The target was a phage protein: MSQFNFTVSYLDANGQKHDQEIYLDSQDYKRHYEQNYSTLMQNYPPDQAEKHILATKKHYIEETLAHQFGSHTALEYDVAEMIDTLDRDIKGAL

The starting binder was a nanobody, numbered here sequentially along its chain: QVQLVESGGSLVQPGGSLRLSCAASGRTISDDGVGWFRQAPGKEREFVAAISGRISILNYADSAKGRFTLSRDNTKNTVYLQMNSLKPDDTAVYYCAASESGRAIRDSEEYDYWGQGTQVTVSS

In silico complex, binder last:
Amino acid sequence: MSQFNFTVSYLDANGQKHDQEIYLDSQDYKRHYEQNYSTLMQNYPPDQAEKHILATKKHYIEETLAHQFGSHTALEYDVAEMIDTLDRDIKGAL
Amino acid sequence: QVQLVESGGSLVQPGGSLRLSCAASGRTISDDGVGWFRQAPGKEREFVAAISGRISILNYADSAKGRFTLSRDNTKNTVYLQMNSLKPDDTAVYYCAASESGRAIRDSEEYDYWGQGTQVTVSS
Repeated sequence: MSQFNFTVSYLDANGQKHDQEIYLDSQDYKRHYEQNYSTLMQNYPPDQAEKHILATKKHYIEETLAHQFGSHTALEYDVAEMIDTLDRDIKGAL
Repeated sequence: QVQLVESGGSLVQPGGSLRLSCAASGRTISDDGVGWFRQAPGKEREFVAAISGRISILNYADSAKGRFTLSRDNTKNTVYLQMNSLKPDDTAVYYCAASESGRAIRDSEEYDYWGQGTQVTVSS
């Protein structure tokens, strides 16, 4: 199963807090950063390449959630947990 | 002319599985949000599951969590609903819908295109 459950919190127009369960797909996540991986590993020392890859992963998740919930909501989520969970699934498939 | 065509509905026993398909023509739905809704006789239409376009965010109704799985095959312009551990309460006409917003939306009024429905019947 490549779909994983996470909770996102936001405020509605009345200032009321809502928690919403969503699912992210590890294969879609992998697809979005994969094309630049070889280039980064060739052009940077390993530690720097990993930092750029992590930033790409964060940007992917944050842009996706911002689009889904709109830029005007006060989103709260654990992006590190999302990355850890999705990366663990991808690495396990190797 | 945009068309969404559901298929895969049938009669199954409790505990059985079905895979519903929503095939689109006249429009590429890879960037659309796609939702599944269902309506049983005498009941209001209810949300089942939705998948966002491009990057998959998925929303599931409580009744579907753990039993139903949405997926998308953009090479076939099709979205699938895999339904496992079916119960008599899952008996309904299932509709797919697409939203140009690209969001995985629970509110049926936010969808731009609708299919005709496919009947799922779960009985012993």

Every structure and binding outcome I describe was predicted by computation, and none was measured.

The first variant changed the binder's I to V at position 55 and A to P at position 104. In the CDR2 loop, I55 had rested against target H32 and Y60, while in CDR3 the backbone of A104 had hydrogen-bonded to target Q68. Predicted affinity turned out far lower, and the starting design stayed. No reliable bound arrangement emerged. Proline lacks a backbone NH and valine has less reach than isoleucine, so either could have been responsible.

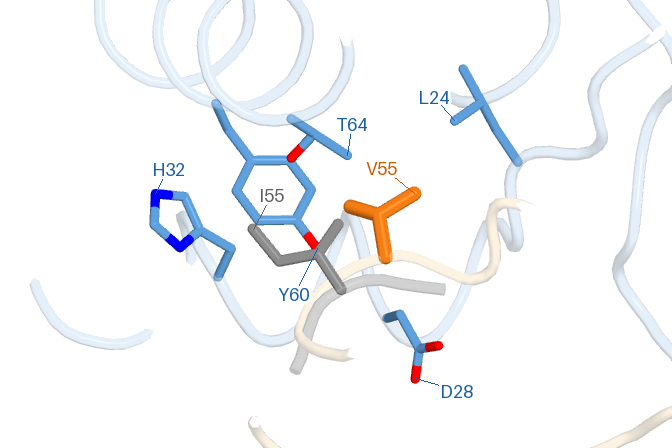
I to V at position 55 near target H32 and Y60, with the old side chain gray, the new one orange and target residues blue. Each close-up shows one of several predicted models, with close polar atoms joined by dashes; the text counts only contacts that most of the models share.

Next came N to Y at position 59, in CDR2, where asparagine had hydrogen-bonded to Q20 on a target strand. Set against the starting design, its modelled binding was judged better, and the mutation was kept. Tyrosine lay against target Q20 and I22 and hydrogen-bonded to Q68. Its ring probably covered strand surface that the small, polar asparagine could not.

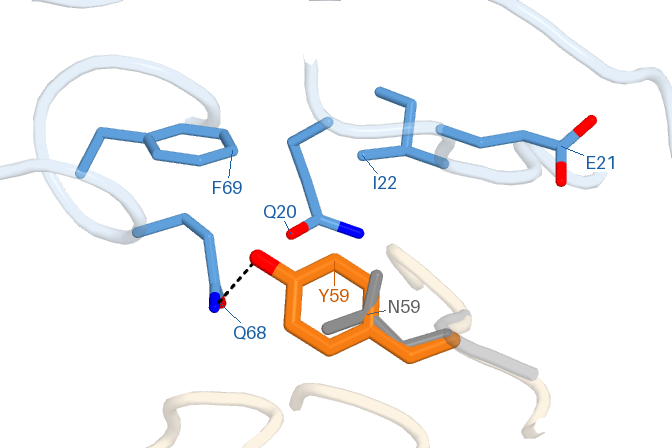
N to Y at position 59, with target Q20, I22 and Q68.

On that background came I to F at position 55 and L to R at position 58. I55 had touched target H32, Y60 and T64; L58 had touched target Q3 and Y23, pairing backbones with the latter. My read of the prediction was a probable loss in affinity, and neither mutation was kept. Phenylalanine additionally reached target Y29 and I61, and arginine formed salt bridges with target D25 and D28. These richer contacts did not explain the loss.

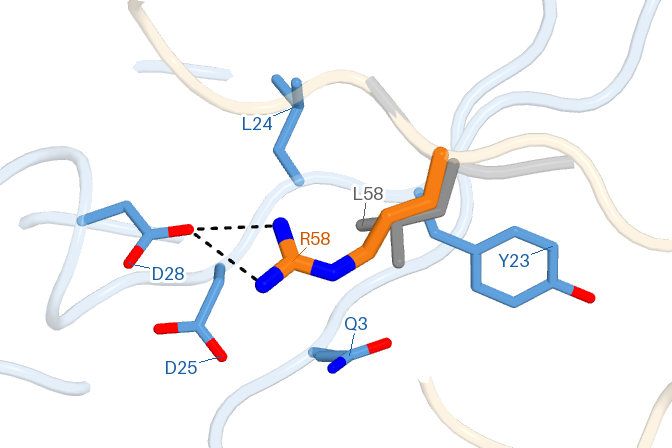
L to R at position 58, with target Y23, D25 and D28.

Another variant combined L to I at position 58 with Y to I at position 59. The leucine had lain against target Q3 and Y23, and the tyrosine had engaged target Q20, I22 and Q68. Taken together, the mutations appeared to favor binding in the model, giving a new best design so far. I58 kept its contact with target Q3 and its backbone bond to Y23, while I59 touched only Q20. Beta-branched residues suit an extended backbone, so they may have steadied the pairing with the target strand despite the lost contacts.

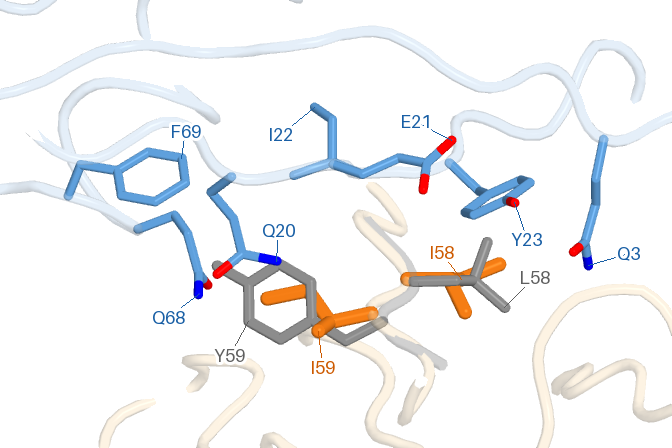
L to I at position 58 and Y to I at position 59, with target Q3, Q20 and Y23.

Then came S to N at position 56 and R to L at position 103. The serine's backbone had hydrogen-bonded to target D28; the CDR3 arginine had bonded to the backbone of target H67 and leaned on Q68. Computed affinity came out lower, and both were dropped. Asparagine still bonded to target D28 and leucine touched H67 and Q68, but the hydrogen bonds to H67 from binder positions 101 and 103 disappeared, a plausible cost.

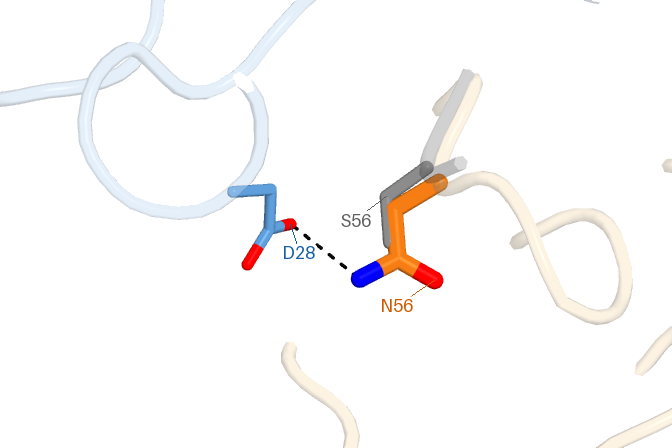
S to N at position 56, with target D28.

The next pair was I to R at position 57 and I to T at position 58. I57 had nestled among target I22, T64, L65 and Q68, while I58 ran alongside target Q3 and Y23. Against the best design so far, predicted binding was judged far worse, and the pair was discarded. The complex could not be modelled with confidence. I suspected the charge introduced into a largely hydrophobic patch, although threonine may have contributed.

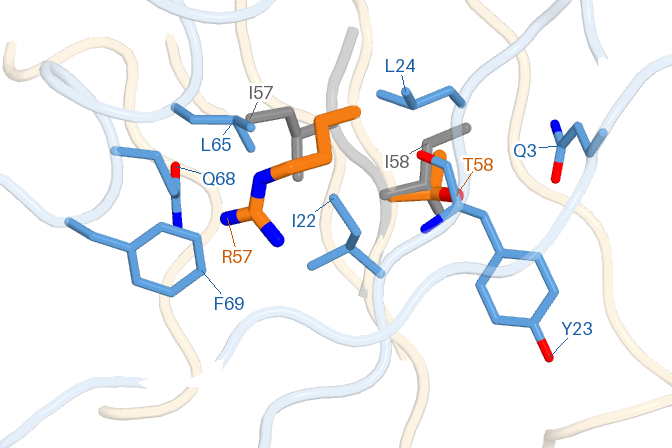
I to R at position 57 and I to T at position 58, overlaid on the earlier pose near target I22, Y23 and L65.

S to T at position 101 altered a CDR3 residue whose backbone had bonded to target H67. I read this prediction as probably no real difference, and serine stayed. Threonine made the same bond, which suggested that the main chain did the work here.

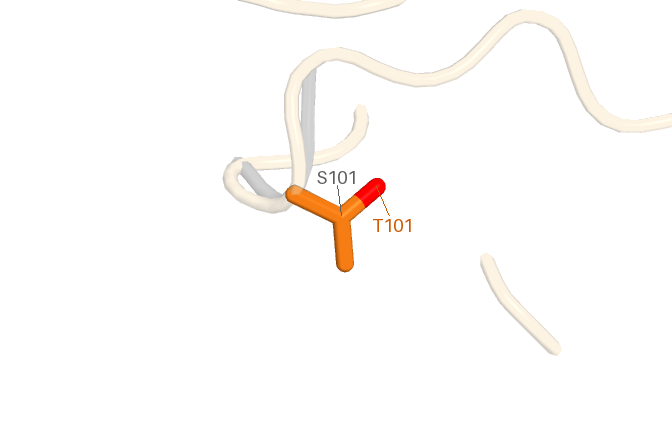
S to T at position 101, with no target residue near enough to draw.

S to Y at position 56 replaced the serine whose backbone had bonded to target D28. Taken on its own, this mutation appeared to disfavor modelled binding and was left behind. Tyrosine pressed against D28, but the backbone bond was gone. A bulky side chain probably kept the loop from approaching that helix properly.

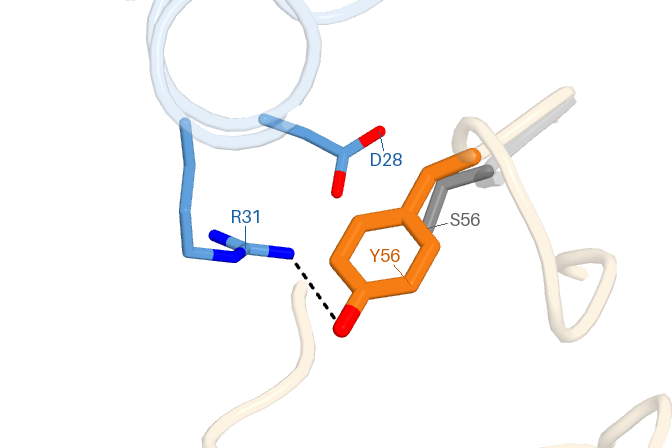
S to Y at position 56, with target D28 and R31.

I to R at position 57 was then paired with R to L at position 103. The isoleucine had sat between target I22 and the helix bearing L65, and the arginine against target H67 and Q68. Expected affinity turned out far lower, so neither was retained. The binder found no convincing placement. The same leucine had appeared earlier in a complex that held together, which pointed toward arginine at 57 as the larger problem.

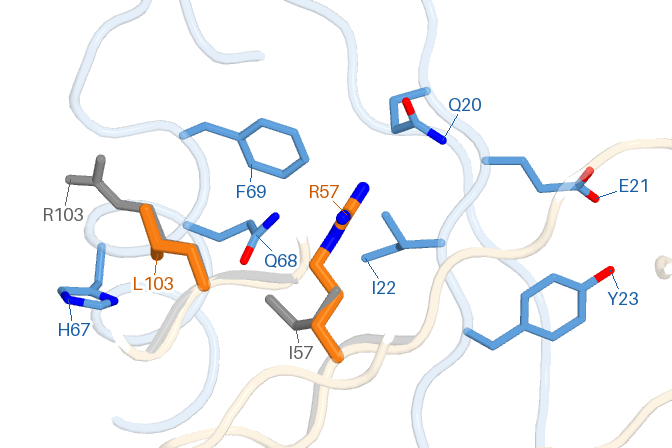
I to R at position 57 and R to L at position 103, overlaid on the earlier pose near target I22, H67 and Q68.

With A to I at position 104, the residue replaced had bonded to target Q68 through its backbone. Computed binding was judged about equivalent to the best design so far, and alanine remained. The bond survived, consistent with a main-chain role. Binder R54 gained a salt bridge to target E63, and binder I59 and R103 picked up target I22 and H67 respectively, without evident benefit.

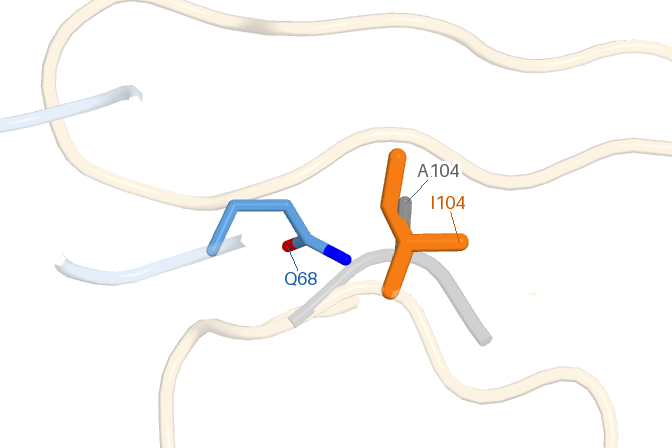
A to I at position 104, with target Q68.

A triple variant carried R to L at position 54, I to K at position 57 and R to Y at position 103. R54 had only grazed target D28 and H32, I57 had covered target I22 and L65, and R103 had engaged target H67 and Q68. My read of the model was a probable large loss in affinity, and all were dropped. There was no trustworthy complex to inspect. A positive charge at 57 was again my suspect, though it had not been isolated.

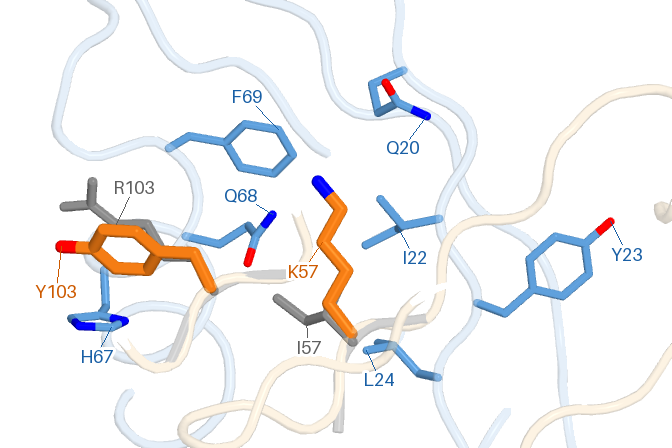
R to Y at position 103 and I to K at position 57, overlaid on the earlier pose near target I22, H67 and Q68.

Within CDR2 came S to T at position 52, R to Q at position 54 and S to G at position 56. S52 had brushed target Q68, R54 had skimmed target D28 and H32, and the S56 backbone had bonded to D28. As a group, these appeared to favor predicted binding, and all were carried forward. T52 settled against target T64 and Q68, Q54 remained peripheral, and G56 kept the backbone bond. Binder I57 traded target Q68 for L24, and I58 let go of target Q3. The binder's framework R72 gained a salt bridge with target D28 and a backbone hydrogen bond with R31. Glycine may have let the loop reseat itself, but the credit could not be divided.

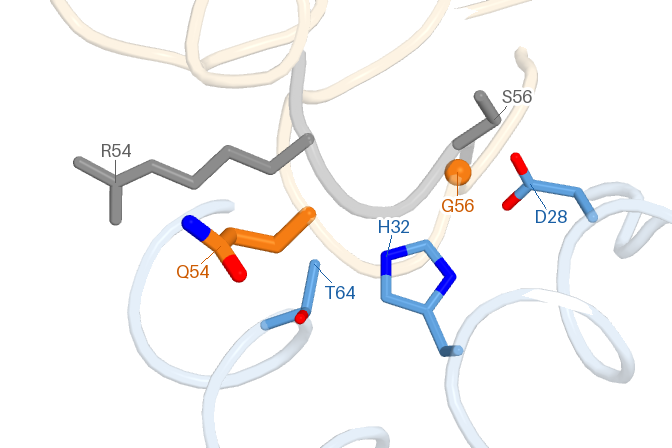
S to G at position 56 and R to Q at position 54, with target D28, H32 and T64.

I to A at position 57 changed the side chain that now touched target I22, L24, T64 and L65. Predicted affinity turned out lower, so isoleucine stayed. Alanine made only glancing contact, and binder R72 lost its salt bridge, although I55 gained a backbone bond to target H32. This single mutation suggested that the patch needed filling with hydrophobic bulk.

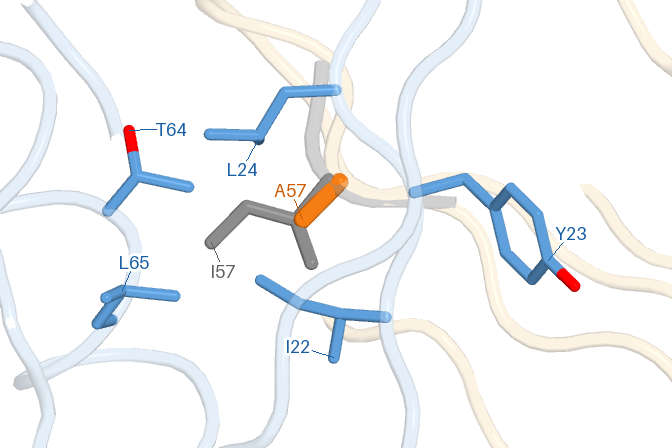
I to A at position 57, with target I22, L24, T64 and L65.

Next were G to Y at position 56 and R to G at position 106. The glycine had bonded to target D28, and the CDR3 arginine had scarcely reached target Q20. Compared with the best design so far, modelled binding was judged worse, and the variant was set aside. Tyrosine again replaced the backbone bond with packing, binder R72 lost its links to target D28 and R31, and G106 made no lasting contact. Crowding at 56 seemed the likelier cause.

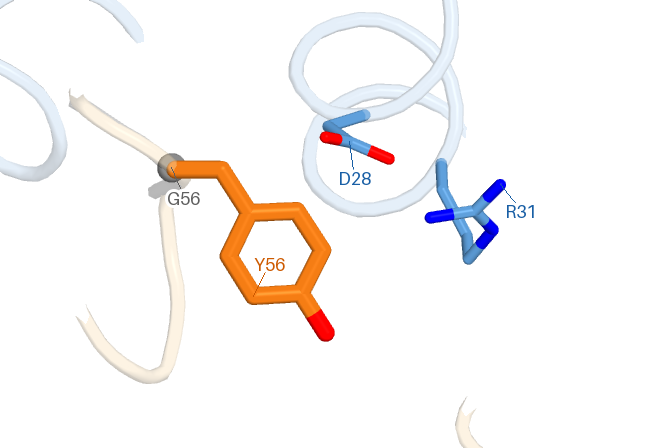
G to Y at position 56, with target D28 and R31.

G to S at position 56 came with R to Y at position 103, at residues that had met target D28 and target H67 and Q68, respectively. I read the prediction as probably a large loss in affinity, and neither was adopted. Serine preserved the backbone bond, but tyrosine no longer touched Q68, and CDR2 lost packing against target H32, L24 and Y23 while gaining some at T64 and Q3. Since serine had been tolerated in earlier designs, I suspected the tyrosine more.

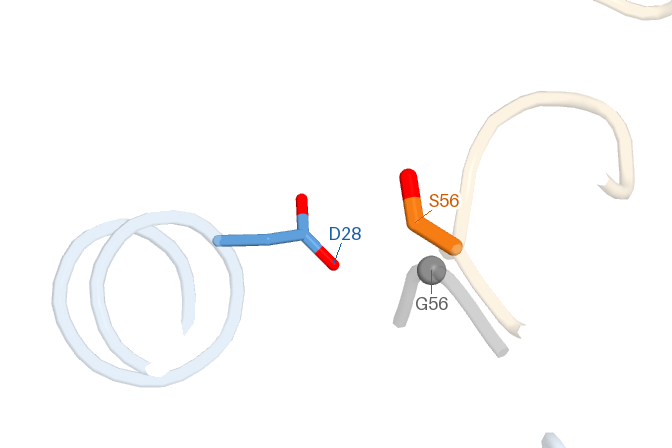
G to S at position 56, with target D28.

Another variant brought G to H at position 53, G to L at position 56 and A to V at position 104. G53 had lightly touched target T64, while the G56 and A104 backbones had bonded to target D28 and Q68. Together, these appeared to strongly disfavor computed binding and were rejected. H53 grazed target H67, and V104 kept its bond. L56 reached target L24, Y60, I61 and T64 and paired backbones with D25, while binder I55 left target H32 and Y60 for D28. Leucine may have displaced its neighbor from a favorable seat.

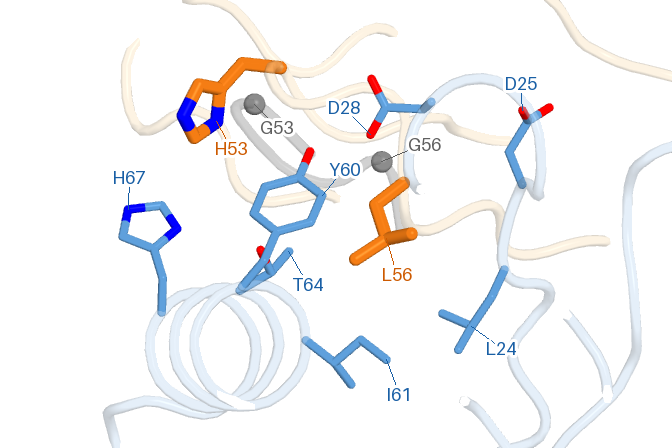
G to L at position 56 and G to H at position 53, with target L24, Y60, T64 and H67.

D to T at position 31 was combined with I to G at position 55. The CDR1 aspartate had no persistent target contact, whereas I55 had rested among target H32, Y33 and Y60. Predicted affinity came out lower, and neither mutation was kept. T31 likewise made no lasting contact, G55 offered only a backbone bond to target Y60, and binder R72 lost its salt bridge. Leaving the aromatic cluster uncovered was the likely cost.

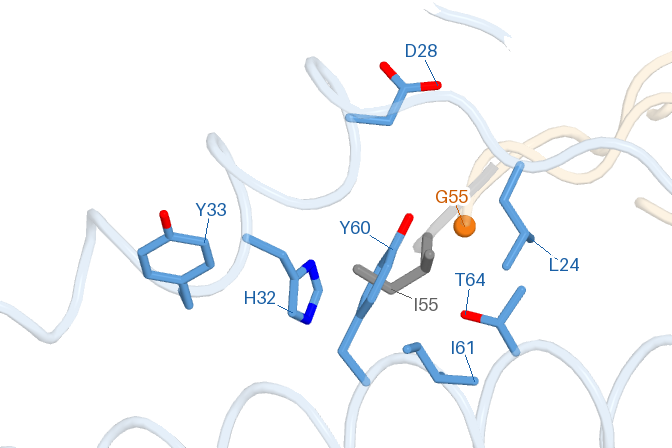
I to G at position 55, with target H32, Y33 and Y60.

The best design overall carried T52, Q54, G56, I58 and I59, and was predicted to bind far better than the start, with a confidently modelled interface: QVQLVESGGSLVQPGGSLRLSCAASGRTISDDGVGWFRQAPGKEREFVAAITGQIGIIIYADSAKGRFTLSRDNTKNTVYLQMNSLKPDDTAVYYCAASESGRAIRDSEEYDYWGQGTQVTVSS

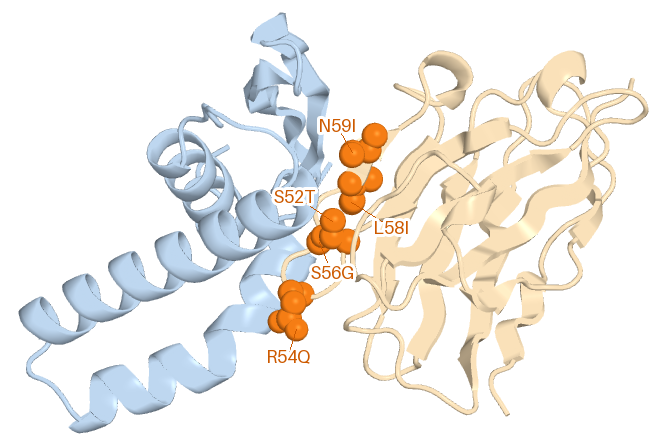
The whole final complex, with the target pale blue, the binder pale orange and side chains that differ from the start as orange spheres.

For this target, the predictions favored an interface centered on CDR2. They preferred isoleucine at 55 against target H32, Y33 and Y60, and at 57 against target I22, L24, T64 and L65. Between these, they favored a very small residue, glycine in the best design, presenting its backbone to target D28. Isoleucines at 58 and 59 jointly suited the target strand from Q20 to Y23, and threonine at 52 fitted against target T64 and Q68.

Around that core, binder framework Y60 and L70 bonded to target Q3, while binder K65 and R72 supplied positive charges for target E21 and D28. In CDR3, positions 101 and 104 held target H67 and Q68 through their backbones and tolerated threonine and isoleucine, respectively. Arginine seemed worth keeping at 103, although it was never changed alone. The predictions went against variants with bulk at 56, a positive charge or a small side chain at 57, or a replacement for isoleucine at 55, even where new contacts appeared.